Designing a nanobody against 2-amino-4-hydroxy-6-hydroxymethyldihydropteridine pyrophosphokinase

This site on 2-amino-4-hydroxy-6-hydroxymethyldihydropteridine pyrophosphokinase sets leucine, valine and methionine among histidine, acids and bases, largely on helices. A binder has to cover the nonpolar groups while accommodating polar neighbors that are costly to strip of water. All structures here, and all judgments of whether a mutation helps, are computed rather than measured.

Target sequence: MRCYIGVGSNLGDRQGNIEAAIQGLREAGGIEVTKVSSIYETEPVGGPQQPKYLNGVIAINTELEPRQLLLALQKIENQFGRERSVKNGPRTIDLDILMYGEEEIDEPDLKIPHPRMHEREFVLKPLRDIVQG

Starting nanobody: QVQLVESGGGLVQAGGSLRLSCAASGYTDSIFRTGWYRQAPGKERELVAGIIFILRSIYYADSVKGRFTISRDNAKNTVYLQMNSLKPEDTAVYYCAALGYDPDGGDYWGQGTQVTVSS

The two are predicted to dock like this:
């Protein structure tokens, strides 16, 4: 199943964090990374004043079901000590399922396509990049 | 260059329907996404529906979900917004916008069409 994963970091070694997250995807089992977009620097959206993000999009093929993929992404995020005390606050790494093939899922903790994918320039910019080839 | 021509706006009673059209010409193969935005007096412009063609991804704002439907006719290079169960709060100027594949590029905009929903 073709999927698109959003990746972002605005804390620590942002580029190194993204590279490590991509390697985590490659090592997770049942995930093939097929393409990585260019990485763009963007302003944080909502929340407190904080450092600028680096953002990208990763194209994968996976045999994991949507819930299994979510858990794999969460496992990778947890390796970076993700902070959840402030909404939209700084993140060492953030991994989001943007799309899972053409599936639509609307569960409290799993929404596919990502509900703000069409609204956020930090998603749309790398997404336009990755689909060009 | 992409040019967009909107049509289908007008005055309709609450509960009624309208169908907006956004006809694209020029370099239409360069279009990555078409979106319908609206702006009411004194309010900011908001995205109400969008379609990313190559990904077959469709978006609706919560305020219109279940009432509005976006669709595309590839042969006519036209994107439609079917608006059902219209409410007075849907009154706005509706704009279509095309976003190309260039990651550094912005939207091309139509001139807008007025939709007025009377009670």
């Amino acid at each position: 199943m073709r999927c698109y994963i959003g990746v972002g970091s605005n804390l620590g070694d942002r580029q190194g964090n993204i590279e490590a997250a991509i390697q985590g995807l490659r090592e997770a089992g049942g995930i093939e990374v097929t393409k990585v977009s260019s990485i763009y620097e963007t302003e944080p959206v909502g929340g407190p004043q904080q450092p600028k993000y680096l953002n990208g999009v990763i194209a994968i093929n996976t045999e994991l079901e949507p819930r299994q993929l979510l858990l794999a992404l969460q496992k990778i995020e947890n390796q970076f000590g993700r902070e959840r005390s402030v909404k939209n606050g700084p993140r060492t790494i953030d991994l989001d399922i943007l799309m899972y093939g053409e599936e639509e899922i609307d569960e409290p903790d799993l929404k596919i396509p990502h509900p703000r994918m069409h609204e956020r320039e930090f998603v749309l910019k790398p997404l336009r990049d990755i689909v060009q080839g | 260059q992409v040019q967009l021509v909107e049509s289908g706006g007008g005055l309709v009673q609450a509960g009624g329907s309208l169908r907006l059209s956004c006809a694209a010409s020029g370099y239409t193969d360069s279009i990555f996404r078409t979106g319908w935005y609206r702006q009411a007096p004194g309010k900011e412009r908001e995205l109400v529906a969008g379609i990313i063609f190559i990904l077959r991804s469709i978006y609706y704002a919560d305020s219109v979900k279940g009432r509005f439907t976006i669709s595309r006719d590839n042969a006519k290079n036209t994107v439609y917004l079917q608006m059902n169960s219209l409410k007075p709060e849907d009154t706005a100027v509706y704009y279509c916008a095309a976003l190309g594949y260039d990651p550094d590029g912005g939207d091309y905009w139509g001139q807008g069409t007025q939709v007025t929903v009377s009670s």

Numbering runs sequentially along each chain, without an antibody scheme. Each trial mutates the baseline, the best design so far, and mutated residues always belong to the nanobody.

1. Arg33Ser, in CDR1, gives a variant predicted to be the stronger binder compared with the starting design. Arginine hydrogen-bonds to the backbone of target His118, whereas serine only grazes target Leu124. Nanobody Phe32 and Ile52 now pack against that leucine, although hydrogen bonds to target Glu119 and Arg128 disappear. Removing a long, charged side chain may let the nonpolar surfaces meet. This variant becomes the baseline.

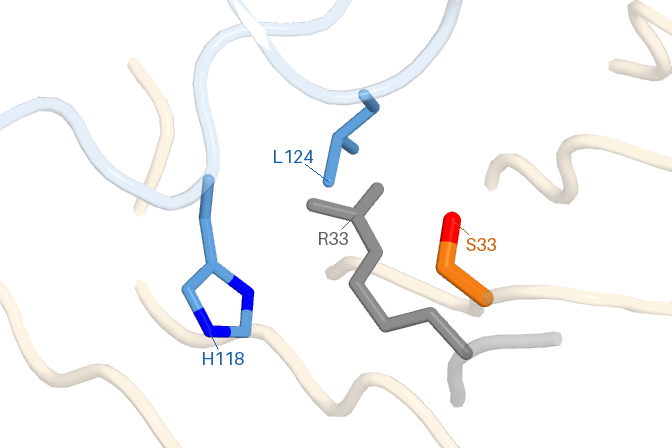
Arg33Ser near target His118 and Leu124, with the old side chain gray, the new one orange and target residues blue. Each close-up shows one of several predicted models, with close polar atoms joined by dashes; some don't hold up in repeat predictions, and the text doesn't count them.

2. According to the prediction, Arg56Lys in CDR2 binds about as well as the baseline. Arg56 pairs with target Glu102 in the starting design, but by now it has no steady contact, and neither does lysine. Exchanging one loosely engaged positive group for another plausibly changes little. The baseline stays.

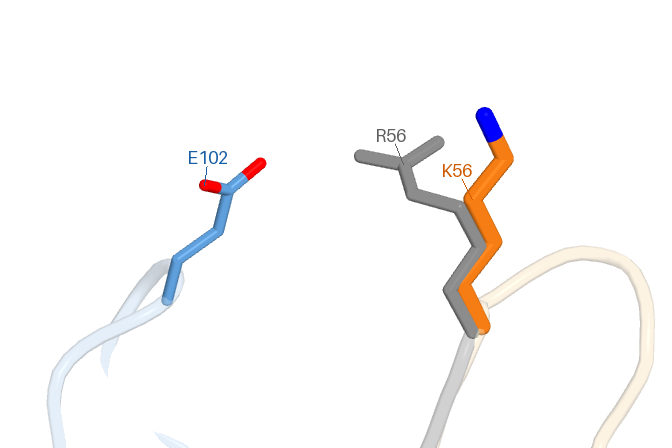
Arg56Lys with target Glu102.

3. Ile52Asn, in CDR2, is a probable large impairment. Isoleucine packs against target His118 and Leu124, while the variant yields no reliable model of the complex. An amide of similar size is likely a poor substitute for hydrocarbon on this patch. Ile52 is kept.

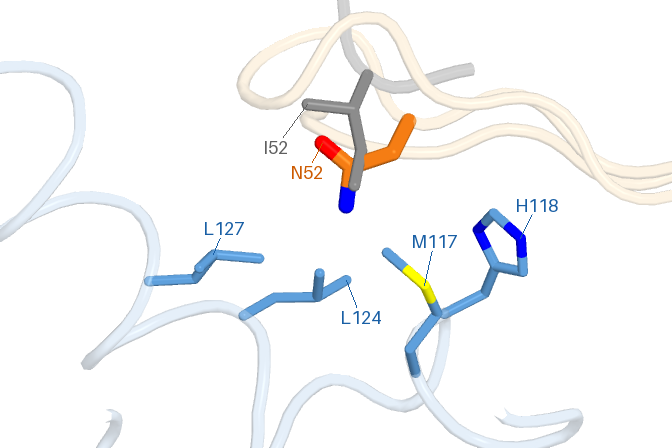
Ile52Asn with target Met117, His118, Leu124 and Leu127.

4. Ala97Val + Leu99Gly, both in CDR3, makes a far weaker predicted binder. Ala97 only brushes target Arg120, but Leu99 lies against target Leu124, Lys125 and Arg128. The variant cannot be placed with confidence. Losing the leucine's packing is a plausible cause, though the bulkier valine may contribute. Both mutations are dropped.

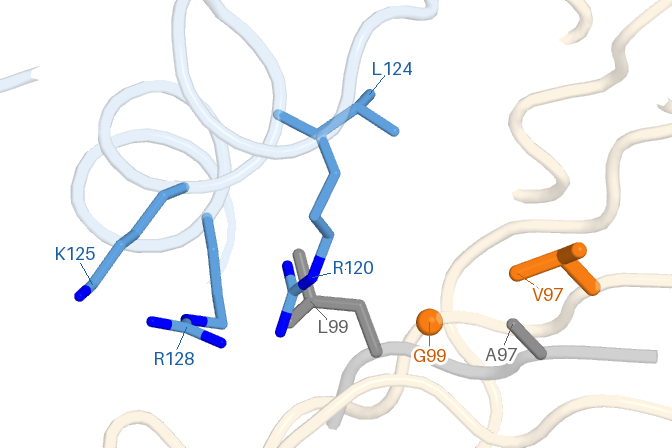
Ala97Val + Leu99Gly with target Arg120, Leu124, Lys125 and Arg128.

5. The CDR2 variant Ile52Leu + Tyr59Leu is predicted to bind far worse than the baseline. Both original residues pack on target His118, with Ile52 also reaching Leu124, and no dependable pose emerges once they are replaced. Since leucine is nonpolar too, the branching of isoleucine or the flat ring of tyrosine may matter. Neither mutation is retained.

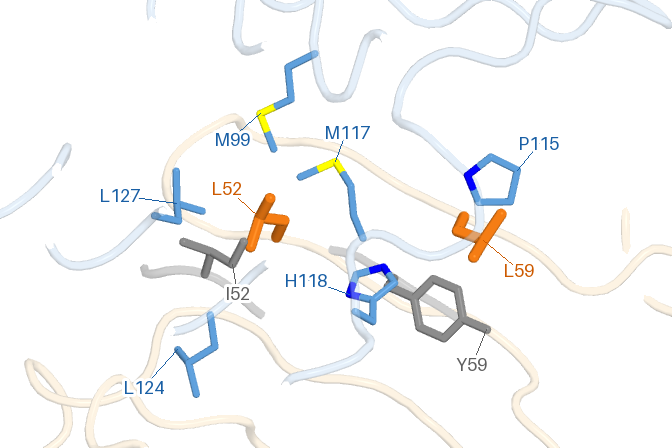
Ile52Leu + Tyr59Leu with target Met99, Pro115, Met117, His118, Leu124 and Leu127.

6. Thr34Val + Ser57Asn, in CDR1 and CDR2 respectively, is a probable improvement. Position 34 has no steady target contact in either form, and asparagine keeps serine's hydrogen bond to target His118. Nanobody Tyr101 gains packing on target Arg128, while Tyr37 and Trp109 leave target Arg120. These contacts do not clearly explain the gain, and neither mutation can be credited alone. Both enter the baseline.

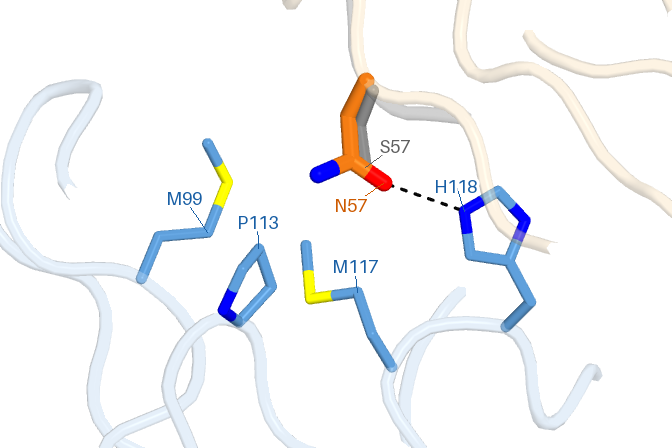
Ser57Asn with target Met99, Pro113, Met117 and His118.

7. Asn57Val, at the same CDR2 position, gives the weaker binder in the prediction. Valine packs against target Met99, Pro113 and Met117, but cannot make the side-chain hydrogen bond to His118. The added nonpolar contact apparently fails to repay the loss of that polar partner. Asn57 stays.

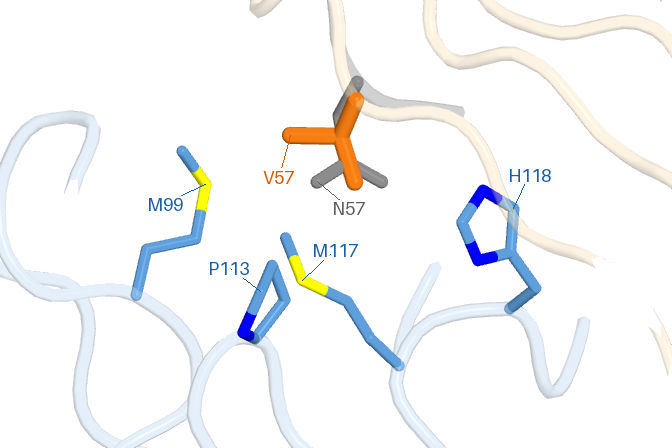
Asn57Val with target Met99, Pro113, Met117 and His118.

8. Ile54Gly + Gly105Tyr, in CDR2 and CDR3, is computed to bind worse than the baseline. Ile54 rests on target Val131 and Gln132, contacts that glycine gives up. Gly105 lightly touches target Arg128, and tyrosine finds no steady partner. The pair seems to surrender packing for nothing in return, and it is discarded.

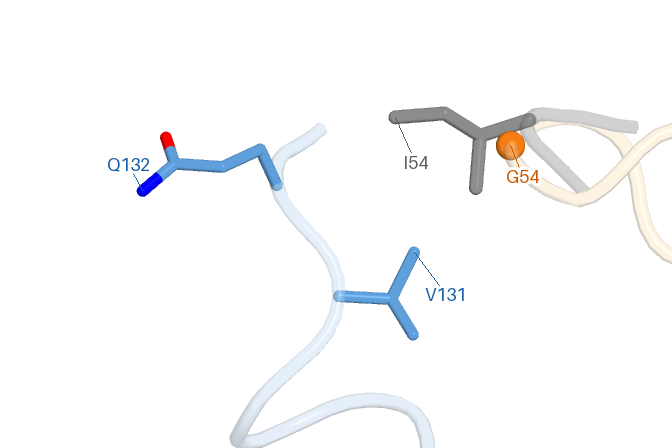
Ile54Gly with target Val131 and Gln132.

9. Gly50Asn + Arg56Phe, both in CDR2, is a probable impairment. Gly50 scarcely meets target His118, whereas asparagine packs on it and forms a hydrogen bond. Phenylalanine loses arginine's faint contact with target Glu102. Elsewhere, nanobody Asp107 gains a salt bridge to target Lys125, but Leu55 comes off target Leu127. The new polar contacts may not cover the cost of disturbed packing or an exposed ring. The baseline is unchanged.

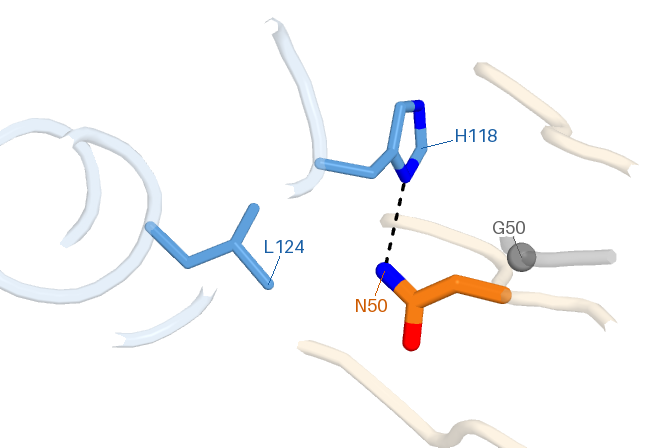
Gly50Asn with target His118 and Leu124.

10. With Leu99Gly + Asp107Gly in CDR3, the nanobody is expected to be a far weaker binder. Leu99 packs on target Leu124, Lys125 and Arg128, while Asp107 forms a salt bridge with target Arg120 and sits near the like-charged Glu121. The variant has no trustworthy pose. Glycines remove these side chains and may loosen the loop. The resemblance to trial 4 points toward Leu99 without isolating it, and both mutations are dropped.

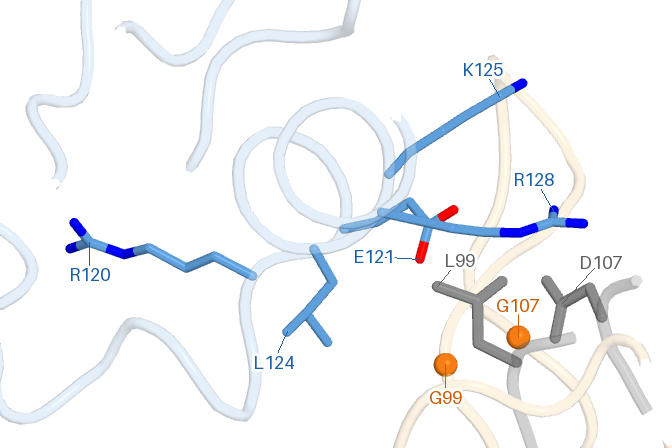
Leu99Gly + Asp107Gly with target Arg120, Glu121, Leu124, Lys125 and Arg128.

11. According to the prediction, Ala98Ile + Tyr101Phe in CDR3 binds far worse than the baseline. The backbone of Ala98 hydrogen-bonds to target Arg120. Tyr101 packs on target Arg128, Gln132 and Gly133 and hydrogen-bonds to the Gln132 backbone. No confident complex is obtained, perhaps because phenylalanine lacks the hydroxyl or because isoleucine crowds the loop. The pair is set aside.

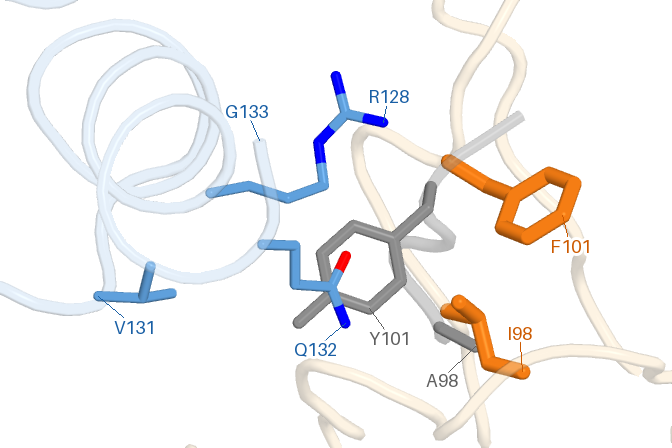
Ala98Ile + Tyr101Phe with target Arg128, Val131, Gln132 and Gly133.

12. Phe32Val + Leu99Asp, in CDR1 and CDR3, is a probable large impairment. Phe32 spans target Leu124, Leu127, Arg128 and Val131, and Leu99 shares part of that surface. The variant's placement is uncertain. Valine offers less reach, and aspartate would bring a charge up to target Leu124, which the nearby Lys125 and Arg128 may not compensate. The baseline keeps both original residues.

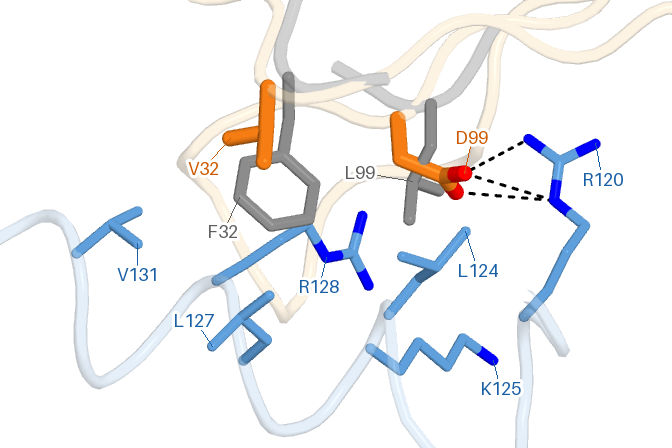
Phe32Val + Leu99Asp with target Arg120, Leu124, Lys125, Leu127, Arg128 and Val131.

13. Asp107Phe + Tyr108Ser, in CDR3, yields the stronger predicted binder. Phenylalanine gives up the salt bridge to target Arg120, but removes the negative charge beside Glu121, packs on target Glu119, Glu121 and Leu124, and hydrogen-bonds to Glu121 through its own backbone. Serine loses tyrosine's marginal contact with Arg120. Framework Tyr37 and Leu47 also settle onto target Glu119, while Leu99 loses its packing on target Arg128. Less repulsion and broader packing offer a reasonable explanation, though the two mutations are not separated. Both join the baseline.

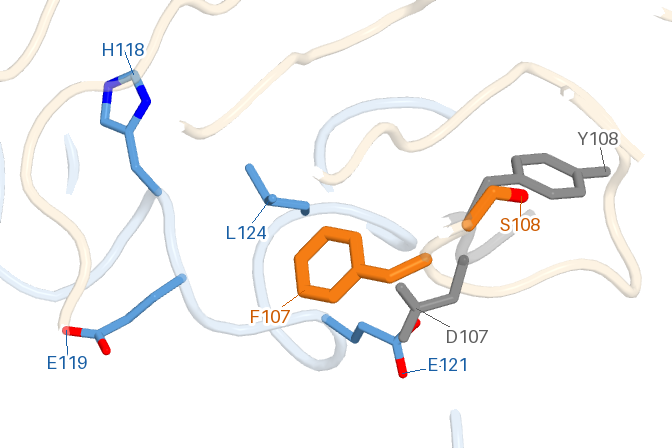
Asp107Phe + Tyr108Ser with target His118, Glu119, Glu121 and Leu124, the old binder laid onto the new pose.

14. Gly50Glu + Asp102Lys, in CDR2 and CDR3, is modelled as binding far worse than the baseline. The original residues only skim target His118 and Arg128 respectively, yet the variant has no reliable pose. Glutamate may not fit where glycine sits, and lysine could repel Arg128. Neither is carried forward.

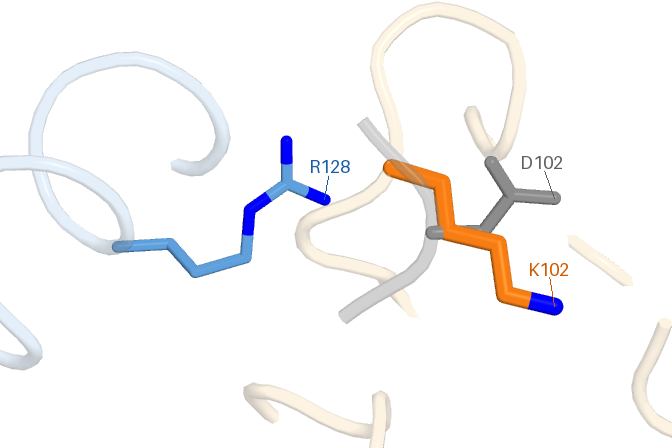
Asp102Lys with target Arg128, the variant laid onto the earlier design's pose.

15. Asn57Asp + Phe107His, in CDR2 and CDR3, is a probable large impairment. Aspartate preserves the packing on target Met99 and the hydrogen bond to His118. Histidine packs on and hydrogen-bonds to target Glu121, but loses the ring's contacts with Glu119 and Leu124, and nanobody Tyr37 also leaves Glu119. Reduced packing, a charge beside Met99, or both could be responsible. The baseline stands.

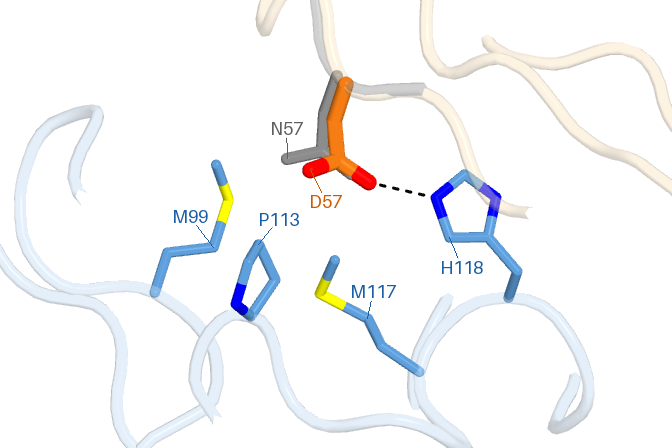
Asn57Asp with target Met99, Pro113, Met117 and His118.

16. Ile51Thr + Asn57Glu, both in CDR2, makes the weaker binder by prediction. Position 51 touches target His118 only lightly either way. Glutamate keeps the hydrogen bond to His118 and the contact with Met99, adding packing on Pro113 and His118, while nanobody Tyr59 loses target Pro115. As in trial 15, an acid may be costly here, although threonine could instead unsettle the loop. Both mutations are dropped.

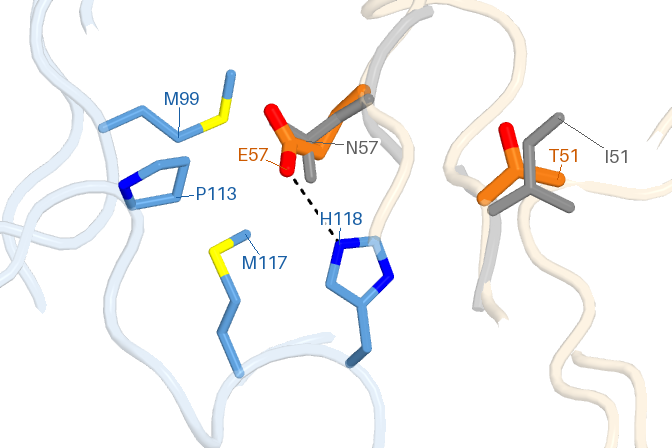
Ile51Thr + Asn57Glu with target Met99, Pro113, Met117 and His118.

The best design comes from trial 13 and carries Arg33Ser + Thr34Val + Ser57Asn + Asp107Phe + Tyr108Ser. It is predicted to bind far better than the starting nanobody, with a confidently modelled interface.

Final nanobody: QVQLVESGGGLVQAGGSLRLSCAASGYTDSIFSVGWYRQAPGKERELVAGIIFILRNIYYADSVKGRFTISRDNAKNTVYLQMNSLKPEDTAVYYCAALGYDPDGGFSWGQGTQVTVSS

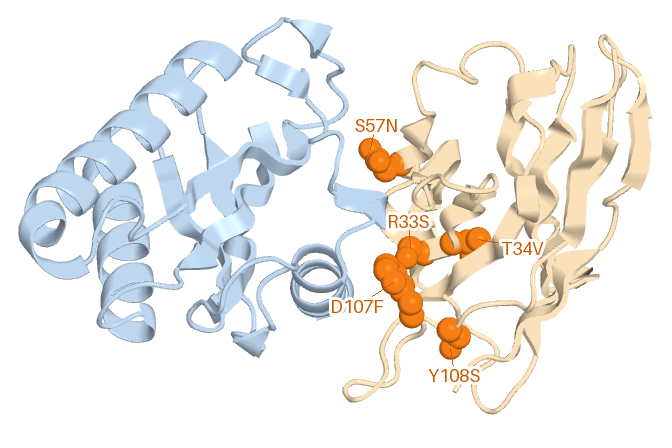
The final complex, with the target pale blue, the nanobody pale orange and side chains that differ from the start as orange spheres.

The predictions favor nonpolar coverage of target Leu124, Leu127 and Val131, supplied by nanobody Phe32, Ile52, Ile54, Leu55 and Leu99. Around target His118, they favor Ile52 and Tyr59 for packing and a neutral hydrogen-bonding side chain, such as asparagine, at 57. Small residues suit positions 33 and 50. In CDR3, the favored design sets Tyr101 against target Arg128 and Gln132, and an uncharged phenylalanine at 107 across target Glu119, Glu121 and Leu124.

The predictions argue against asparagine at 52 and valine at 57. Less directly, because the mutations come in pairs, they discourage shrinking the nonpolar side chains at 32, 54 and 99, placing acids at 50, 57 or 99, and bringing like charges close to target Glu121 or Arg128.